# Editing a helical minibinder against a Chryseobacterium DUF6265 protein

The target, a DUF6265 domain-containing protein from Chryseobacterium (possibly a single domain of it): MKTKLILSAVLMTIFCSWTAKQNELEKMEWLIGTWKTQTPKGVLYETWTKKSNTEFQAKSYYLNKKDTIMFEFVRLVEKDQKLHYIVSVNGQHDEQPVDFVSTAVSNSTSLVFENPQNDFPQIITYKKIHKDSLIAEISGTMNGKKGKHAFPMKKIK

The starting design, a minibinder of 94 residues: DFVDELEEAFDKADDDEAEEVVIRNFKRFRRYFAARGKDGSAVFFLFLRYLFTDDLEELIEEAEEIIEDLKDNEEIVRVAKILLRLFAREARRQ

Backbone model:
């Protein structure tokens, strides 16, 4: 009798801890895959991969005629129940990665990342429209003027 | 110096090659602008819009405004002028 109660209490404690630690990034597994948007000058691709239970990574790249440009590298990292969207130009060895932190208005289908100290953008958003459709957007203020650009993307893998 | 190299390569490029010169140097552009604060960001965002819009007349007008607004930042203005020349060459081809 007492041994069964003690074991059940321990299992409930372990289960609650695991649930609390996994919630934010696990909700974002729909990002995993390759996303595409057509542009006037070429095609933008963004490929998300799962590196661990606490980190996703993305590479965005642009195909223009015969040229391929690696646009940006992103680490999406869960720390202290927030998501960190960490951007660099030259992969993980960039001298000046930029950290955008998820806001309280973010949820499983609408992510808002902010860095008010960045020159532009200060806001990055991802909105899931359907299982294979999202809108990414960058926005903020640049030299006293508002700017934004949306990237409607479709999952291809 | 990156700007000197870019100007030389762009000056040697014909109309078919001009865009490729700029695009091949995208990573160097990104790094160059990231080191230069709000002035660098303004010029970089102009290049980003070039990749995603067909409205070259609007981009030309904005580039001219940025060049005038940043005229005391000689090095950034040199890069902005390269982009302006690219936009003008592409508008002529269209």
């Amino acid at each position: 009798m007492k041994t069964k109660l003690i074991l059940s209490a321990v299992l409930m404690t372990i289960f609650c801890s695991w649930t609390a630690k996994q919630n934010e990034l696990e909700k974002m597994e729909w990002l995993i895959g390759t996303w595409k948007t057509q542009t006037p000058k070429g095609v933008l691709y963004e490929t998300w991969t799962k590196k661990s239970n606490t980190e996703f990574q993305a590479k965005s790249y642009y195909l223009n005629k015969k040229d391929t440009i690696m646009f940006e590298f992103v680490r999406l990292v869960e720390k202290d129940q927030k998501l960190h969207y960490i951007v660099s130009v030259n992969g993980q060895h960039d001298e000046q990665p930029v950290d955008f932190v998820s806001t309280a208005v973010s949820n499983s289908t609408s992510l808002v990342f902010e860095n008010p100290q960045n020159d532009f953008p200060q806001i990055i958003t991802y909105k899931k429209i359907h299982k294979d459709s999202l809108i990414a957007e960058i926005s903020g203020t640049m030299n006293g003027k508002k700017g934004k650009h949306a990237f409607p993307m479709k999952k291809i893998k | 110096d990156f700007v000197d190299e870019l100007e030389e390569a762009f000056d040697k490029a014909d109309d078919d090659e001009a865009e490729e010169v700029v695009i091949r140097n995208f990573k160097r552009f990104r790094r160059y602008f990231a080191a230069r604060g709000k002035d660098g960001s303004a010029v970089f965002f102009l290049f980003l819009r070039y990749l995603f819009t067909d409205d070259l007349e609007e981009l030309i007008e904005e580039a001219e405004e940025i060049i005038e607004d940043l005229k005391d930042n000689e090095e950034i203005v040199r890069v902005a002028k390269i982009l302006l020349r690219l936009f003008a060459r592409e508008a002529r081809r269209q």

The site was mostly strand, with flanking loops. The target offered hydrophobic side chains such as Ile69, Phe71, Phe120, Met142 and Phe151, along with charged ones such as Asp67, Glu72 and Asp119. The binder met it chiefly through helices 2 and 4. All structures and outcomes here were computed, and none was measured.

## 1. Ala35Ser

Consider Ala35Ser, in binder helix 3, where the alanine made no steady target contact. Predicted affinity was neither raised nor lowered, and the starting sequence remained the working design. Serine found no lasting partner either, so its hydroxyl presumably had little to contribute.

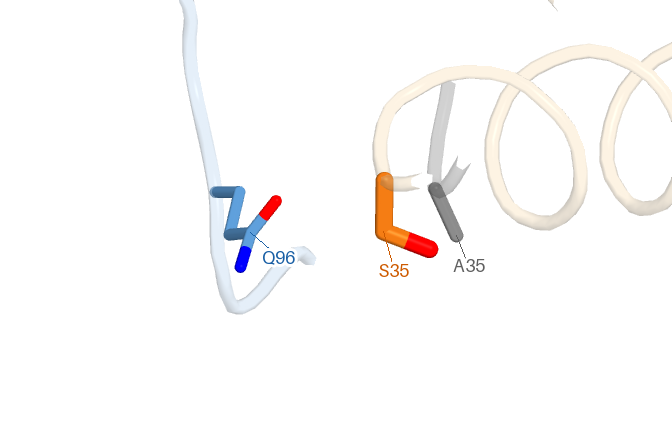
Ala35Ser near target Gln96, with the old side chain gray, the new one orange and target residues blue, as in all the close-ups. Here and below, any dashes link polar atoms that lie close in one sampled model; the text follows the consensus of the predictions, so the two can differ.

## 2. Leu48Glu

Leu48, in binder helix 4, rested against target Phe71. The Leu48Glu variant's predicted engagement faded sharply, and the edit was dropped. The design had no reliable placement on the target. A carboxylate beside an aromatic ring and near the target's acidic Glu72 was probably a poor match.

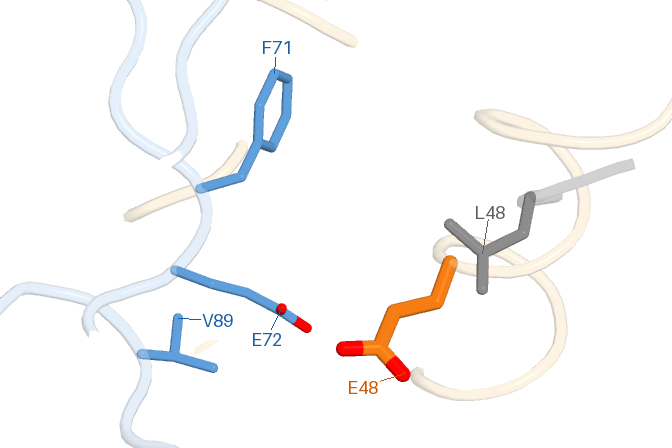
Leu48Glu with target Phe71, Glu72 and Val89.

## 3. Phe45Tyr + Leu48Arg + Phe52Leu

All three edits lay in helix 4. Phe45 touched target Phe120 and Met142, Leu48 touched target Phe71, and Phe52 reached across target Thr39, Leu44, Phe71, His149 and Phe151. Predicted recognition was about equal to that of the working design, which stayed.

Tyr45 kept both partners, while Leu52 retained only target His149 and Phe151. Arg48 still lay against target Phe71 and added a salt bridge to Glu72, so the glutamate's trouble here was probably its negative charge. Gains and losses may have cancelled.

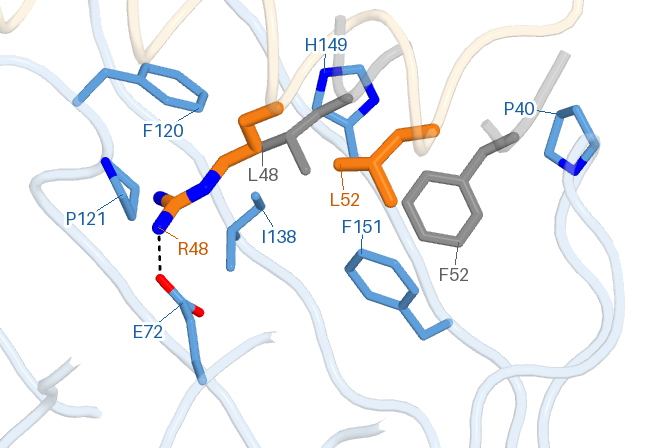
Phe52Leu and Leu48Arg, with target residues including Glu72, His149 and Phe151.

## 4. Glu20Met + Phe45Arg + Phe52Tyr

Glu20, in binder helix 2, sat near the like charge of target Asp67, and the two phenylalanines supplied much of helix 4's packing. Following Glu20Met + Phe45Arg + Phe52Tyr, the binder was predicted to bind far more weakly, and the set was discarded. No dependable complex emerged. Putting a charge and a hydroxyl into hydrophobic patches may have been costly, but no single edit could be blamed.

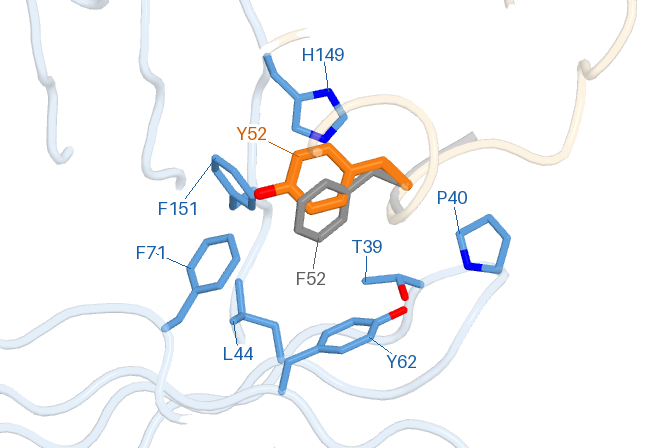
Phe52Tyr, with the variant laid onto the earlier design's pose, among target residues including Leu44, Tyr62, Phe71 and Phe151.

## 5. Glu20Lys

Glu20Lys reversed the charge facing target Asp67. The prediction was essentially no change in binding, and the edit was not kept. The lysine only grazed the aspartate and formed no salt bridge, suggesting that this pairing mattered little.

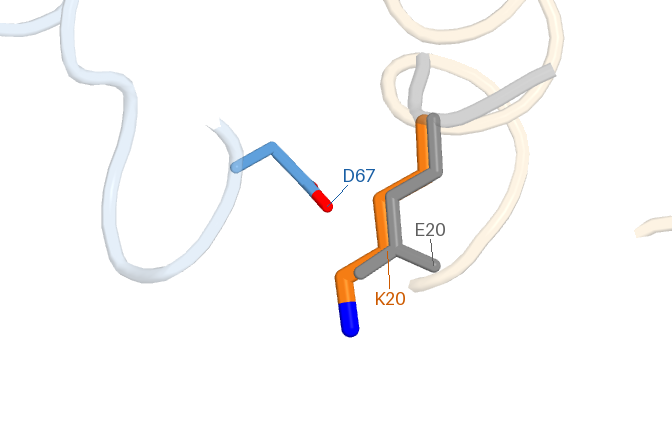
Glu20Lys beside target Asp67.

## 6. Leu51Asp

Leu51, late in binder helix 4, packed against target Tyr62 and Phe71 and hydrogen-bonded through its backbone to target Thr39 and Tyr62. Leu51Asp gave a large loss of predicted affinity and was set aside. Its docking was uncertain. Aspartate likely could neither replace the leucine's packing nor shed its water cheaply against those rings.

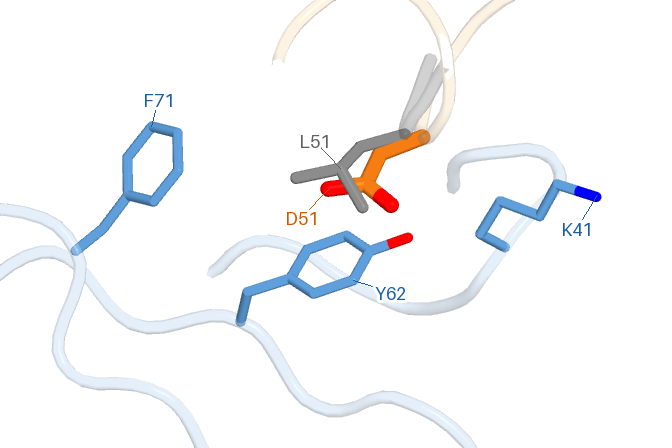
Leu51Asp, with the variant laid onto the earlier design's pose, near target Lys41, Tyr62 and Phe71.

## 7. Lys38Gln

Consider Lys38Gln in helix 4, where the lysine's backbone hydrogen-bonded to target Asp119. Predicted affinity rose greatly, and this became the working design.

Gln38 hydrogen-bonded to the backbone of target Asp119 and Asn143 and packed against Asp119 and Met142. Its amide, both donor and acceptor, seemed suited to bridging two loops. Nearby, binder Asp39 gained a hydrogen bond to target Asn143, binder Ser41 met target Met142, and binder Phe45 reached target Gly147.

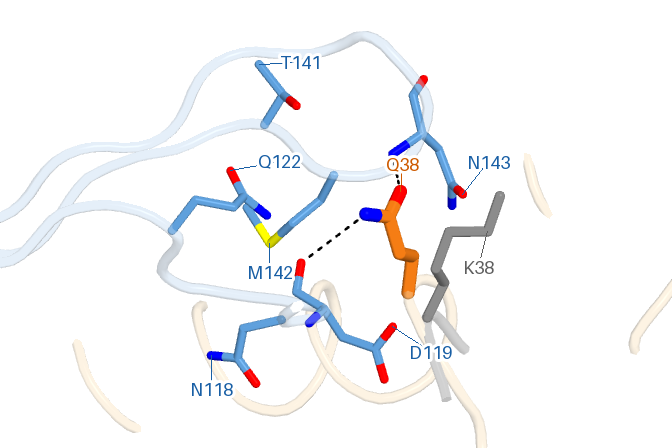
Lys38Gln among target residues including Asp119, Met142 and Asn143.

## 8. Gln38His

Gln38His replaced the amide linking those two target loops with a ring. The variant's modelled engagement fell steeply, so glutamine stayed. Histidine touched target Asp119 and Asn143 but made neither hydrogen bond, and binder Ser41 lost target Met142. The position apparently needed glutamine's reach and geometry as well as its polarity.

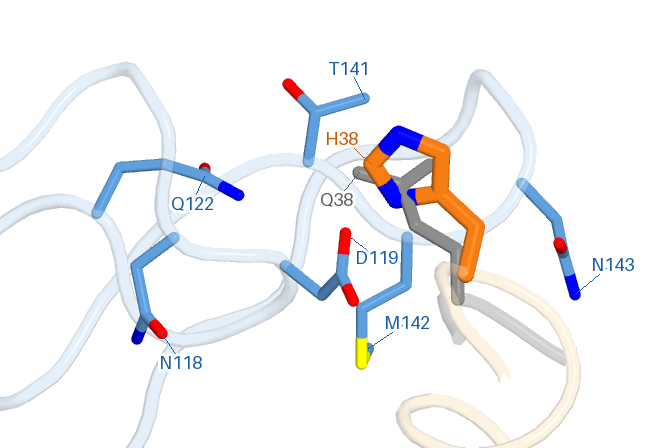
Gln38His among target residues including Asp119, Met142 and Asn143.

## 9. Leu51Ala

In the working design, Leu51 packed against target Tyr62 and kept its backbone hydrogen bonds. In the Leu51Ala variant, predicted recognition was far poorer, and leucine was retained. The binder could not be placed with confidence. Alanine adds no charge and has the same backbone groups, so both substitutions here pointed to a need for hydrophobic bulk.

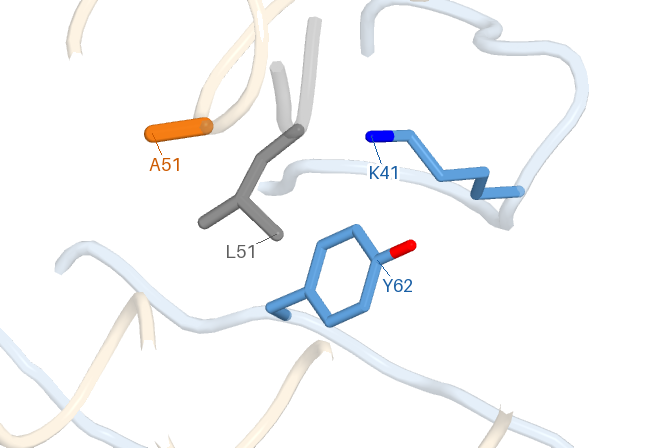
Leu51Ala near target Lys41 and Tyr62.

## 10. Thr53Arg

Thr53, in the binder loop after helix 4, only brushed target Pro40. Following Thr53Arg, the design was expected to bind much more weakly, and the edit was dropped. It had no well-defined pose. So light a contact did not explain the result, though arginine may have crowded the loop or repelled target Lys41.

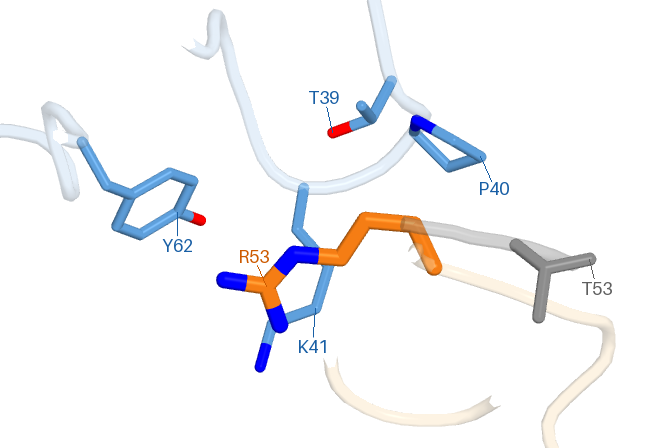
Thr53Arg near target Thr39, Pro40, Lys41 and Tyr62.

## 11. Glu19Gly + Glu20Pro + Phe45Tyr

In helix 2, Glu19 grazed target Lys41 and Asn64, and Glu20 grazed target Lys66. Phe45 lay across target Phe120, Met142, Gly147, Lys148 and His149. The three edits made a worse predicted binder and were not kept.

Gly19 had no steady contact, Pro20 skimmed target Asp67, and Tyr45 lost target Lys148 and His149. Binder Gln38 also lost its hold on target Asp119 and Met142, despite new contacts elsewhere. Glycine and proline may have unsettled the helix, but the effects could not be separated.

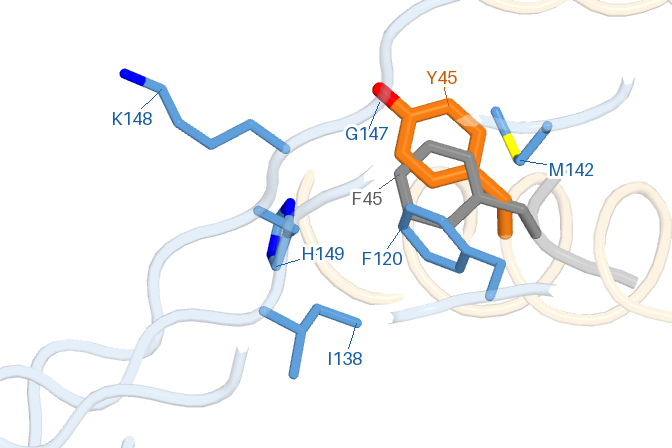
Phe45Tyr with target residues including Phe120, Met142, Gly147 and His149.

## 12. Ser41Ala

Binder Ser41, in helix 4, lay against target Asp119 and Met142. Ser41Ala brought a gain in predicted affinity and entered the working design.

Alanine kept both contacts. Binder Phe45 now reached target Ile138, and binder Arg30 hydrogen-bonded to the backbone of target Phe71. Serine had made no hydrogen bond to the target, so a helix-favoring methyl group probably fitted better beside the methionine.

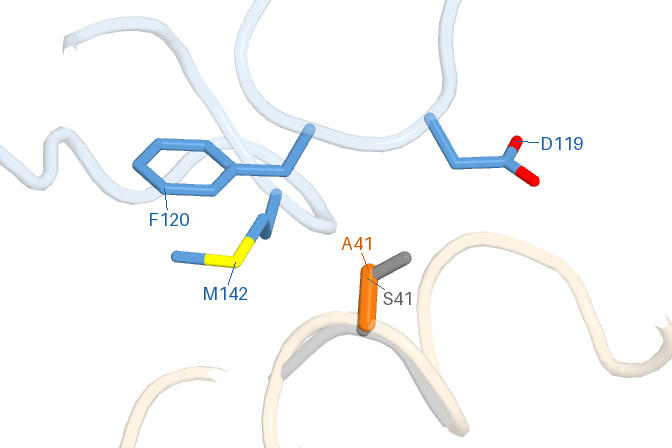
Ser41Ala with target Asp119, Phe120 and Met142.

## 13. Phe52Leu

Consider Phe52Leu alone, replacing a ring that touched target Thr39, Leu44, Tyr62, Phe71, His149 and Phe151. Computed affinity dropped a long way, and phenylalanine stayed.

Leucine held only target His149 and Phe151. The pose shifted, and binder Phe26 left target Ile69 and Phe71. Leucine was probably too small to span this patch. The same edit had been tolerated in design 3, perhaps because Arg48 compensated, although the background also differed.

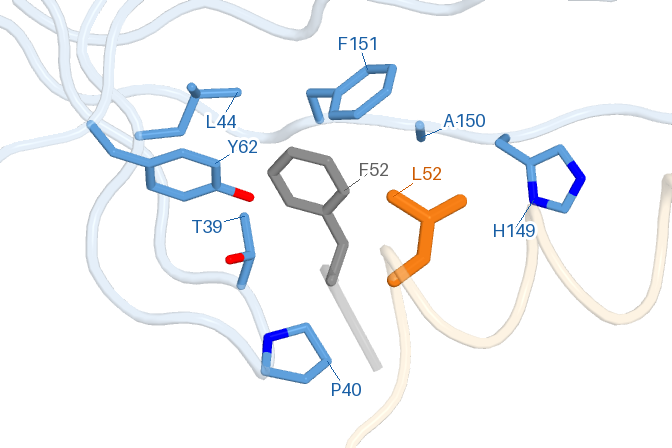
Phe52Leu with target residues including Thr39, Leu44, Tyr62, His149 and Phe151.

## 14. Lys27Phe + Ala42Gln + Phe44Tyr

Lys27, in binder helix 2, lightly touched target Met70 and Asn90. In binder helix 4, Ala42 grazed target Met142 and Phe44 had no steady contact. The variant's predicted engagement strengthened, and all three edits joined the working design.

Phe27 settled against target Leu44, Tyr62, Ile69 and Phe71, while binder Phe26 gave up the last two. Gln42 packed against target Met142 and Asn143 and hydrogen-bonded to the latter. Binder Tyr44 still had no steady partner. The new ring and amide were both plausible contributors, but neither was tested alone.

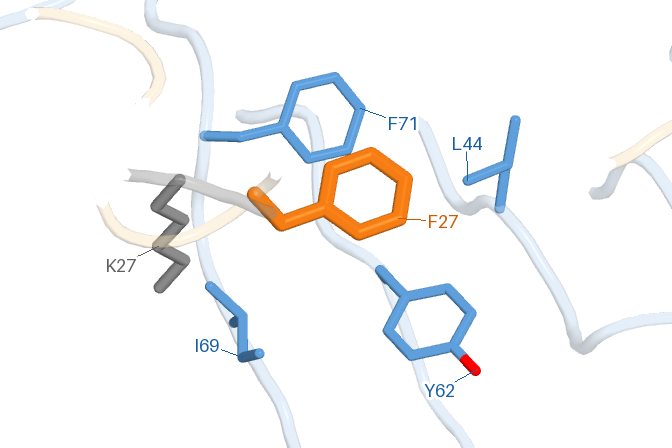
Lys27Phe, with the old binder laid onto the new pose, against target Leu44, Tyr62, Ile69 and Phe71.

## 15. Arg28Leu + Arg30Leu + Phe45Tyr

Arg28, in binder helix 2, formed a salt bridge with target Asp67 and touched Ile69. Arg30, in helix 3, rested on target Val89, and Phe45 covered the patch around target Phe120 and Met142. Predicted recognition roughly matched that of the working design, which was retained.

Leu28 kept target Ile69 but lost the salt bridge, Leu30 spread onto target Phe71 and Glu72, and both made backbone hydrogen bonds to target Asn90. Tyr45 hydrogen-bonded to the backbone of target Lys148 but lost Ile138 and His149. These exchanges seemed to balance.

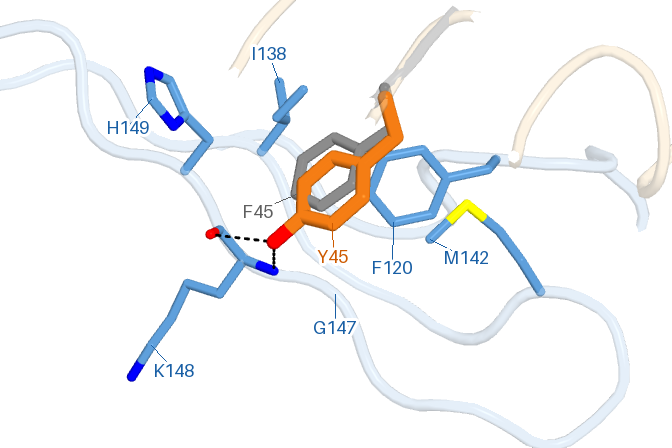
Phe45Tyr with target residues including Phe120, Ile138, Met142 and Lys148.

## The final design

The best overall was design 14, carrying Lys27Phe + Lys38Gln + Ser41Ala + Ala42Gln + Phe44Tyr. Its interface was confidently modelled, and it was predicted to bind far better than the start.

Its sequence: DFVDELEEAFDKADDDEAEEVVIRNFFRFRRYFAARGQDGAQVYFLFLRYLFTDDLEELIEEAEEIIEDLKDNEEIVRVAKILLRLFAREARRQ

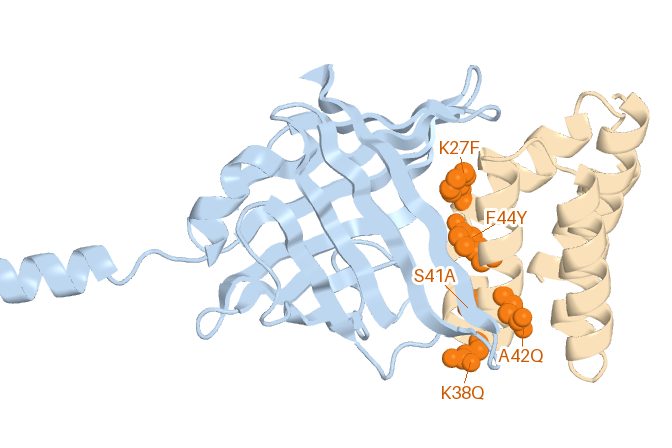
The whole final complex, with the target pale blue, the binder pale orange and the side chains that differ from the start as orange spheres.

## What this target wants

The predictions favored a hydrophobic helix 4 anchored by polar bonds at one end. That meant phenylalanine at binder position 52 across the target's strands, leucine at 51, and an aromatic ring at 45 against target Phe120 and Met142, where tyrosine showed no clear advantage. Glutamine at 38 linked the target's Asp119 and Asn143 loops, with alanine preferred to serine at 41. Phenylalanine at 27 and glutamine at 42 were favored too, but only as part of a combined change.

The predictions argued against acidic side chains at binder positions 48 and 51, smaller ones at 51 or 52, histidine at 38 and arginine at 53. Glycine and proline at 19 and 20 were suspect, while serine at 35 or lysine at 20 offered no predicted benefit.